# Swapping nanobody side chains against a GAF domain-containing protein

The surface this nanobody covers is mostly helical, with neighbouring strand and loop residues, and it mixes charged and polar side chains with a few hydrophobic ones. It belongs to a GAF domain-containing protein from Mikania micrantha. All structures and outcomes here, however plausible, are computed rather than measured.

Target sequence: MNSEGIENIINEFIYEKGSALFQCWQYKLDQGNPSLTVEGQPFRFYKKCKGLERYRTNCLTNDESQQYLLDGLPAEERIAYQRTSSDPNQAMGLLVVPVYKGTRLVGFIELTTHKPKKDYDDEFLRLSSLLKREGFATKGLTV

Starting nanobody: DVQLQASGGGSVQAGGSLRLSCVASQNISDLNALGWYRQVPGSQRERVALIFEGRTRYAGSVEGRFTISRDNAKNSIYLQMNNLKPEDSAVYYCRALSFGDYWGQGTQVTVSS

Co-folded model of the target and the binder:
Amino acid sequence: MNSEGIENIINEFIYEKGSALFQCWQYKLDQGNPSLTVEGQPFRFYKKCKGLERYRTNCLTNDESQQYLLDGLPAEERIAYQRTSSDPNQAMGLLVVPVYKGTRLVGFIELTTHKPKKDYDDEFLRLSSLLKREGFATKGLTV
Amino acid sequence: DVQLQASGGGSVQAGGSLRLSCVASQNISDLNALGWYRQVPGSQRERVALIFEGRTRYAGSVEGRFTISRDNAKNSIYLQMNNLKPEDSAVYYCRALSFGDYWGQGTQVTVSS
């Protein structure tokens, strides 16, 4: 998943409604065993905050942090506070977008926002447009 | 950005000790996590030791033999390696995590039997 196309997307994608983290999960299928990692993959903070920094550090250092992606995609509107802190006042918003090259799942783009939104429709449409421009697809193979 | 300069590697016989050092260009007291990784040619980097949220963690293969530490006044991170084994031979990299992800240039450790 680390490619010029993904780096172009991360450099052009703008989030201005507060602090957010854009990070990429590389998908690997090793002899039938799926795994995901943010290690070595592009990322960007939009207005730094300690909660997002700690969340990303957990993604890099806790092998179980990928489990929600391996169990399938979350619903369209998602809150991802259960993996970032034991403090319930630090609930975060989550948009997860699967990334395909042709028919092959290559990974996921995750936008994690310090303050949850009711929906991420605008962000999803902008990400989908950028992905398509760079030769990727999202949300499966149906046209 | 944080620049990291690793040093202290070398050749040692099995059972020996080495202390690796990593000097940061900026104040390490504000960094979220500090770690040491190692890589043998043809393999992925593996985590050896980590300081995160005031706690230290070690790979099982080095626990009890290696100690990670920090000196905020010297902007330095250390790895004390005792009872070294030939399988500890690798390039060792320090890592700092904050809003950025920073790596040292590596220092070679070679343990002969």

Residues are numbered sequentially along each chain, not by an antibody scheme. Each mutant is built from and compared with the parent, the best design so far. The swaps fall in the binder's three recognition loops, CDR1 to CDR3.

## S98K

S98K in CDR3 scores below the parent. A small hydroxyl side chain becomes long and positive, but neither design docks reliably, so contacts cannot explain the drop.

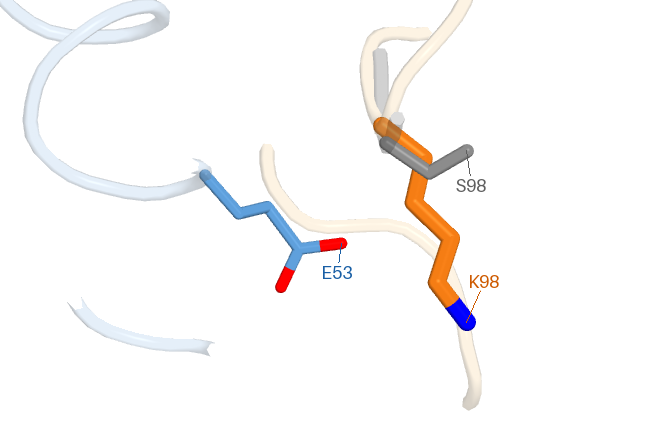
S98K is shown with target Glu53, the old side chain in gray, the new in orange and the target in blue. Dashes in these pictures mark polar contacts in a single prediction; the text counts only contacts that most of the models share.

## F52K and R95Y

With F52K and R95Y, predicted affinity is lower. CDR2 trades an aromatic ring for a positive charge and CDR3 does the reverse, while the binder's placement stays uncertain.

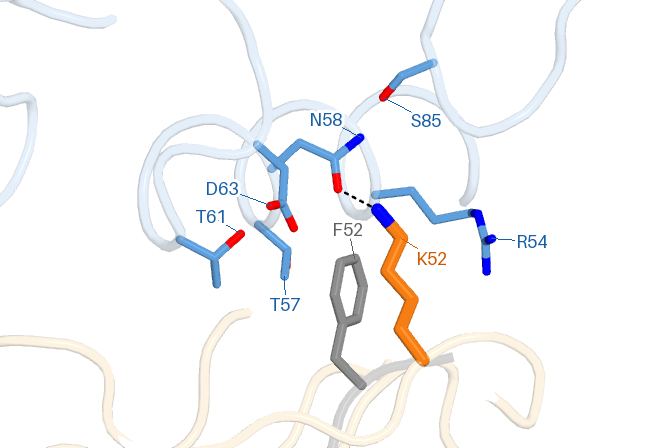
F52K is shown with target Arg54, Thr57, Asn58, Thr61 and Asp63.

## L97G and G100S

L97G with G100S is predicted to be neutral, and the parent is retained. Shifting a flexible glycine along CDR3 and shedding a leucine brings no settled binding mode.

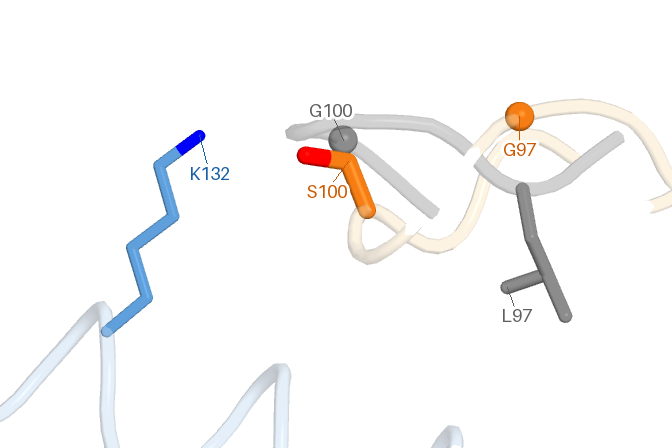
L97G and G100S appear with target Lys132, the parent overlaid on the mutant's pose.

## N32H, L97R, S98E and F99W

Together, N32H, L97R, S98E and F99W are predicted to be deleterious. CDR1 gains a histidine, and CDR3 gains opposite charges and a larger ring. Their effects cannot be separated.

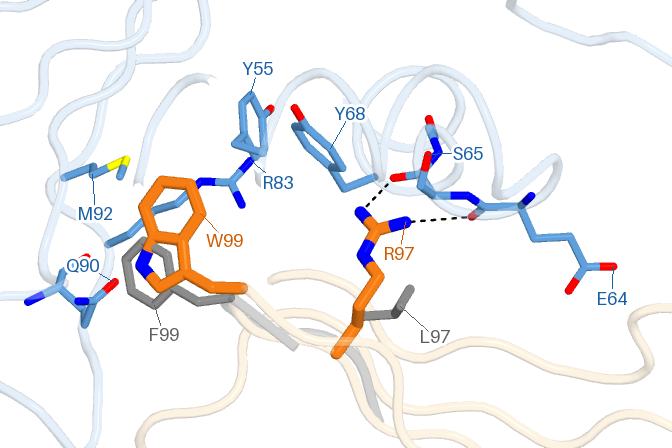
F99W and L97R appear with target residues including Tyr55, Glu64 and Tyr68, with the parent overlaid.

## A33L

A33L in CDR1 is predicted to be tolerated, scoring about level with the parent. The extra hydrophobic bulk produces no dependable interface and is not kept.

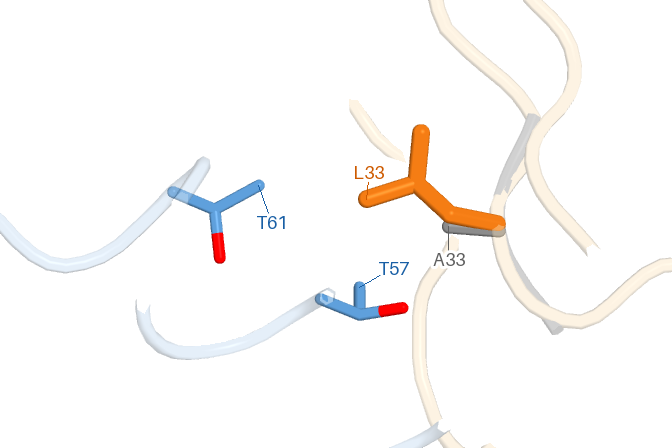
A33L is shown with target Thr57 and Thr61.

## L97Y and F99L

L97Y plus F99L makes predicted binding weaker. The aromatic ring in effect moves earlier in CDR3, but the docking is too uncertain to show why that hurts.

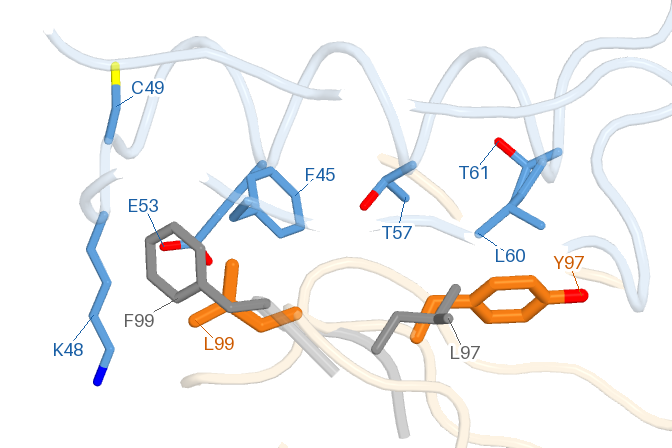
F99L and L97Y are shown with target residues including Phe45, Glu53, Leu60 and Thr61.

## R95N

R95N scores below the parent. The base of CDR3 loses both reach and positive charge, either of which could matter, though no target partner can be assigned.

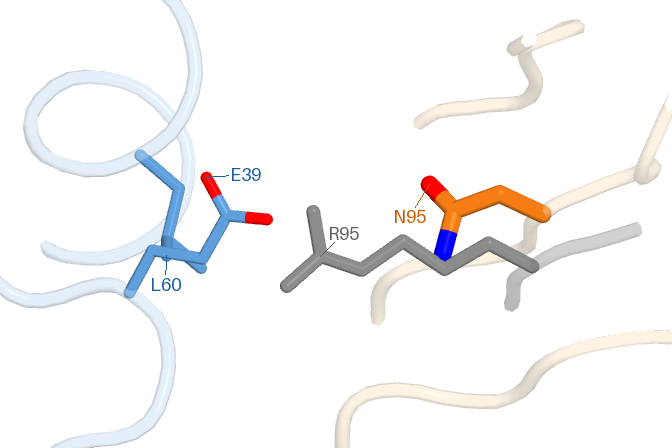
R95N is shown with target Glu39 and Leu60.

## A33T

For A33T, predicted affinity is lower. Since the larger leucine is tolerated here, size alone is an unlikely cause. Threonine's polarity or its branching near the backbone may suit this CDR1 position poorly.

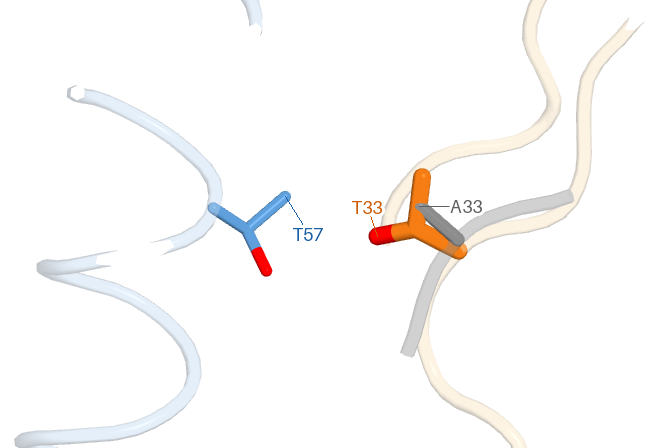
A33T is shown with target Thr57.

## R95S

R95S is predicted to be damaging. Like asparagine, serine is short and neutral, which suggests that the length or charge of binder Arg95 is useful, although no trustworthy contacts confirm it.

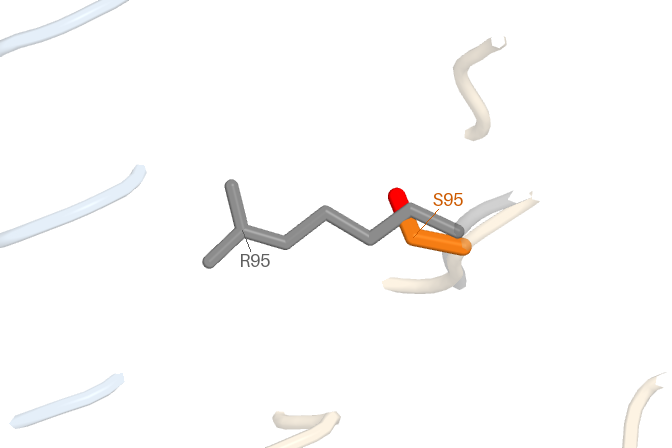
R95S appears with the parent overlaid and no target residue near enough to draw.

## D30Q and F99W

The mutant carrying D30Q and F99W scores below the parent. It removes a negative charge from CDR1 and enlarges a CDR3 ring. With the interface unresolved, neither swap can be singled out.

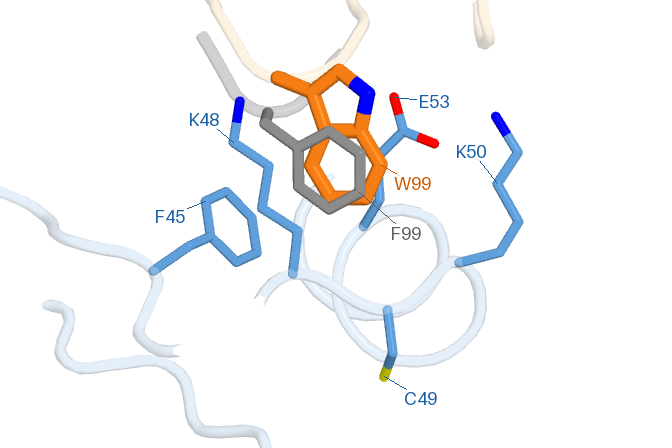
F99W is shown with target Phe45, Lys48, Cys49, Lys50 and Glu53.

## N32L, E53P, L97F and S98F

With N32L, E53P, L97F and S98F, predicted binding is weaker. The loops become more hydrophobic, and proline restricts the CDR2 backbone. No reliable contacts explain the result, and the starting nanobody remains the parent.

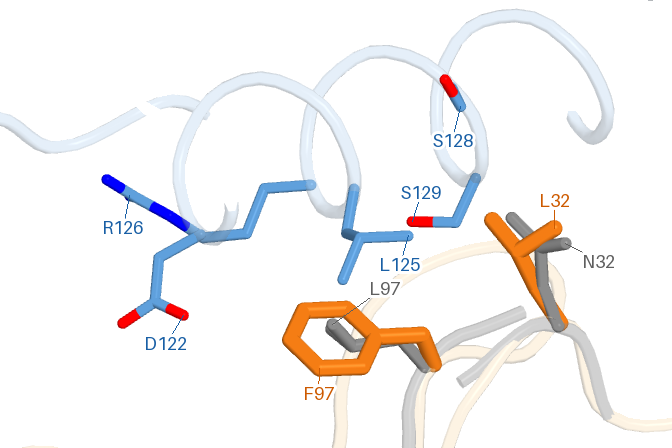
N32L and L97F appear with target Asp122, Leu125, Arg126, Ser128 and Ser129, with the parent overlaid.

## F52N and F99Y

F52N with F99Y is predicted to be beneficial, and this mutant becomes the parent. The binder now docks in a defined way. Its Tyr99 rests against target Phe45, Lys48, Cys49 and Glu53, with a side-chain hydrogen bond to the Cys49 backbone and another from its own backbone to Glu53. Binder Asn52 only grazes target Thr57.

Tyrosine keeps phenylalanine's ring and adds a hydroxyl, which leucine and tryptophan also lack. That group plausibly anchors CDR3, but the swaps arrive together, so Asn52 may share the credit.

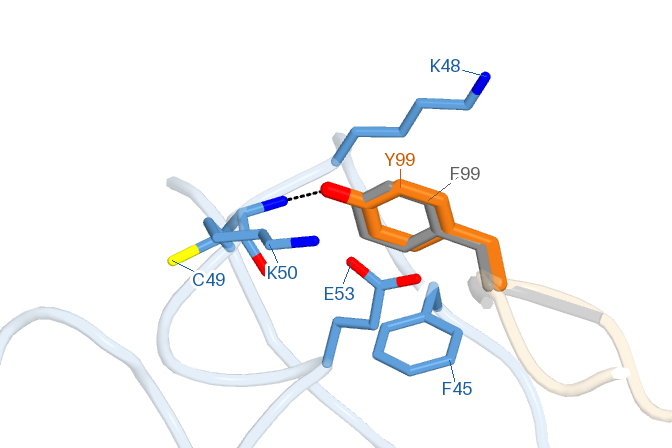
F99Y is shown with target Phe45, Lys48, Cys49, Lys50 and Glu53.

## R95K and S98H

R95K with S98H scores far below the parent. Before the swaps, binder Arg95 forms a salt bridge with target Glu39, and binder Ser98 brushes target Glu53. Afterwards, the defined docking is gone.

Lysine keeps the charge but lacks arginine's broad hydrogen-bonding head, and histidine may crowd a spot where serine fits. Either explanation agrees with the earlier losses at these positions.

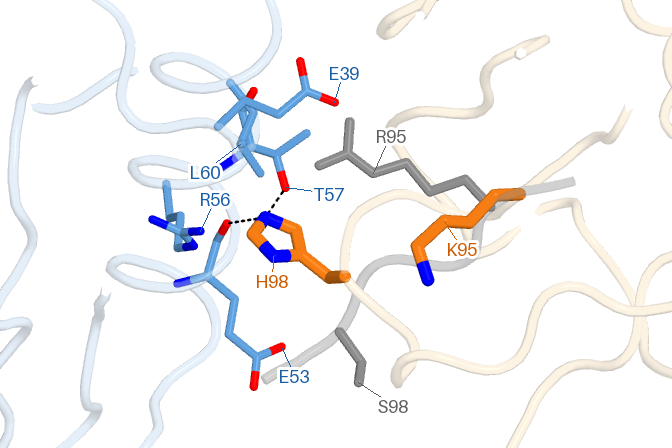
S98H and R95K are shown with target Glu39, Glu53, Arg56, Thr57 and Leu60.

## N32L

N32L alone gives higher predicted affinity and is carried forward. Binder Asn32 lies against target Glu53 and hydrogen-bonds to Thr57, whereas Leu32 packs along target Glu53, Arg54 and Thr57.

Charged side chains have hydrocarbon stems, and leucine probably benefits from covering them. This apparently outweighs losing both the Thr57 hydrogen bond and the bond from the binder's Tyr99 backbone to target Glu53. The same swap appears earlier in a losing combination on another parent, so a group's outcome need not hold for each member.

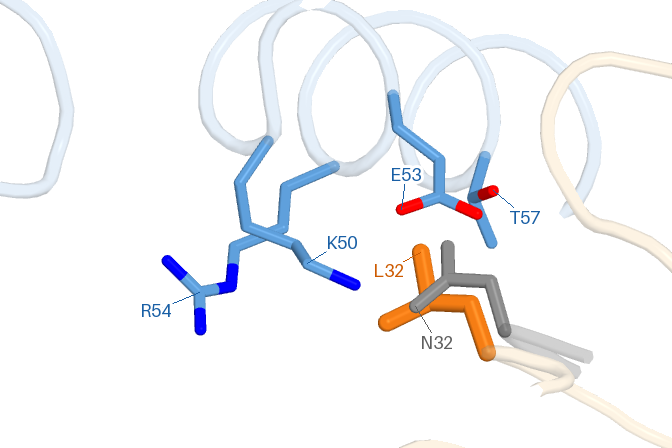
N32L is shown with target Lys50, Glu53, Arg54 and Thr57.

## R55K and L97F

With R55K and L97F, predicted binding is stronger, and both swaps join the parent. Binder position 55 in CDR2 has no lasting target contact as either residue. In CDR3, Leu97 touches only target Leu60, while Phe97 spreads over Thr57, Leu60 and Thr61. The ring's wider coverage of the helix is the likelier cause, though it is not tested alone.

Elsewhere, target Lys50 gains a hydrogen bond with the binder's Asp30 backbone and packing from Leu32, which leaves target Thr57. Binder Tyr99 gains a hydrogen bond to target Glu53 as Ser98 loses one.

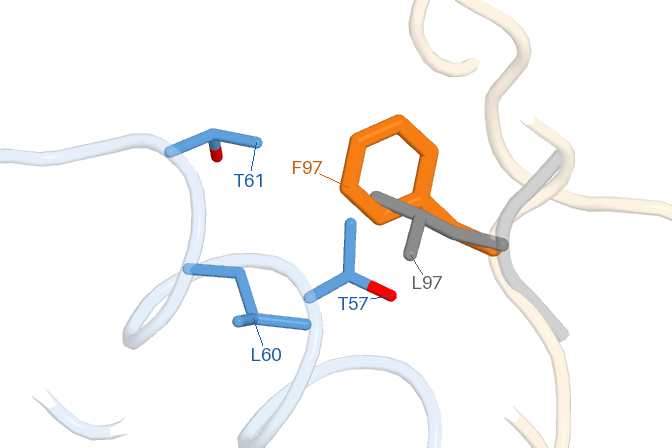
L97F is shown with target Thr57, Leu60 and Thr61.

## L31V, A33G, E53D and S98G

The set L31V, A33G, E53D and S98G is predicted to be advantageous and is kept. Each side chain shrinks, and the binder shifts on the target. In CDR1, Leu31 has no persistent contact, but Val31 nestles against target Lys50, Glu53 and Arg54, and its backbone hydrogen-bonds to Thr57. Binder Ser98 only skims target Phe45 and Glu53, while Gly98 makes a backbone hydrogen bond to target Arg56. Binder Asp53 preserves the salt bridge to target Arg54, and Gly33, like alanine, scarcely reaches target Thr57.

Binder Asp30 exchanges its backbone hydrogen bond for salt bridges with target Lys50 and Arg54, and binder Asn52 gains a hydrogen bond to target Asn58. Binder Leu32 loses its packing with target Lys50 and Glu53. Smaller side chains may let the loops settle closer to the helix, but no single swap can claim the gain.

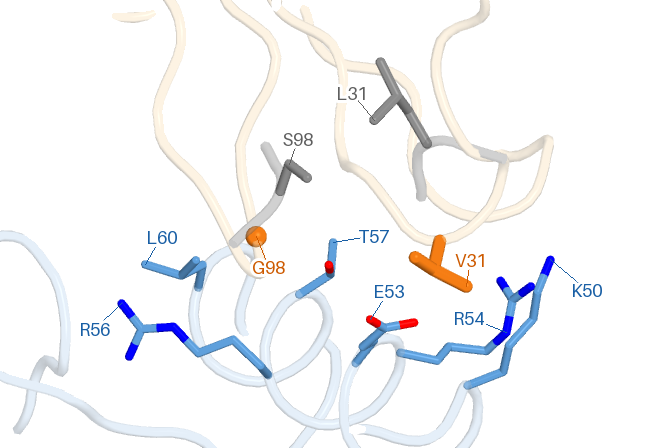
L31V and S98G appear with target Lys50, Glu53, Arg54, Arg56, Thr57 and Leu60, with the parent overlaid.

## The resulting design and what the target favors

This last mutant is the best overall, scoring far above the start with a confidently modelled interface. It carries L31V, N32L, A33G, F52N, E53D, R55K, L97F, S98G and F99Y.

Final nanobody: DVQLQASGGGSVQAGGSLRLSCVASQNISDVLGLGWYRQVPGSQRERVALINDGKTRYAGSVEGRFTISRDNAKNSIYLQMNNLKPEDSAVYYCRAFGYGDYWGQGTQVTVSS

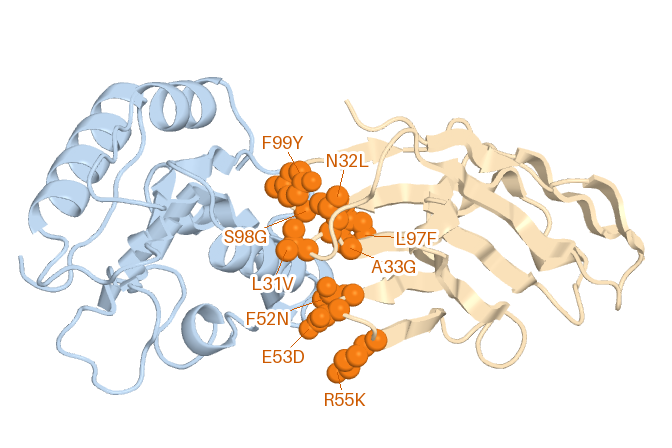
The whole complex shows the target in pale blue, the binder in pale orange and the side chains that differ from the start as orange spheres.

The predictions favor aromatic packing from CDR3, with Tyr99 on target Phe45 and Glu53, and Phe97 on target Leu60 and Thr61. Between the rings, glycine offers its backbone to target Arg56. In CDR1, the compact, hydrophobic Val31 covers the helix.

Around this packing, they favor complementary charges: binder Asp30 against target Lys50 and Arg54, binder Asp53 against Arg54, and binder Arg57 and Arg95 against target Asp63 and Glu39, respectively. The binder's small, polar Asn52 hydrogen-bonds to target Asn58, Thr61 and Asp63. Binder Asp101 sits near the like-charged target Glu39, a possible liability that no mutant tests.

The predictions argue against replacing binder Arg95 or placing threonine at position 33. More tentatively, since most of the evidence comes from combined swaps, they disfavor residues larger than serine at 98, and leucine or tryptophan at 99.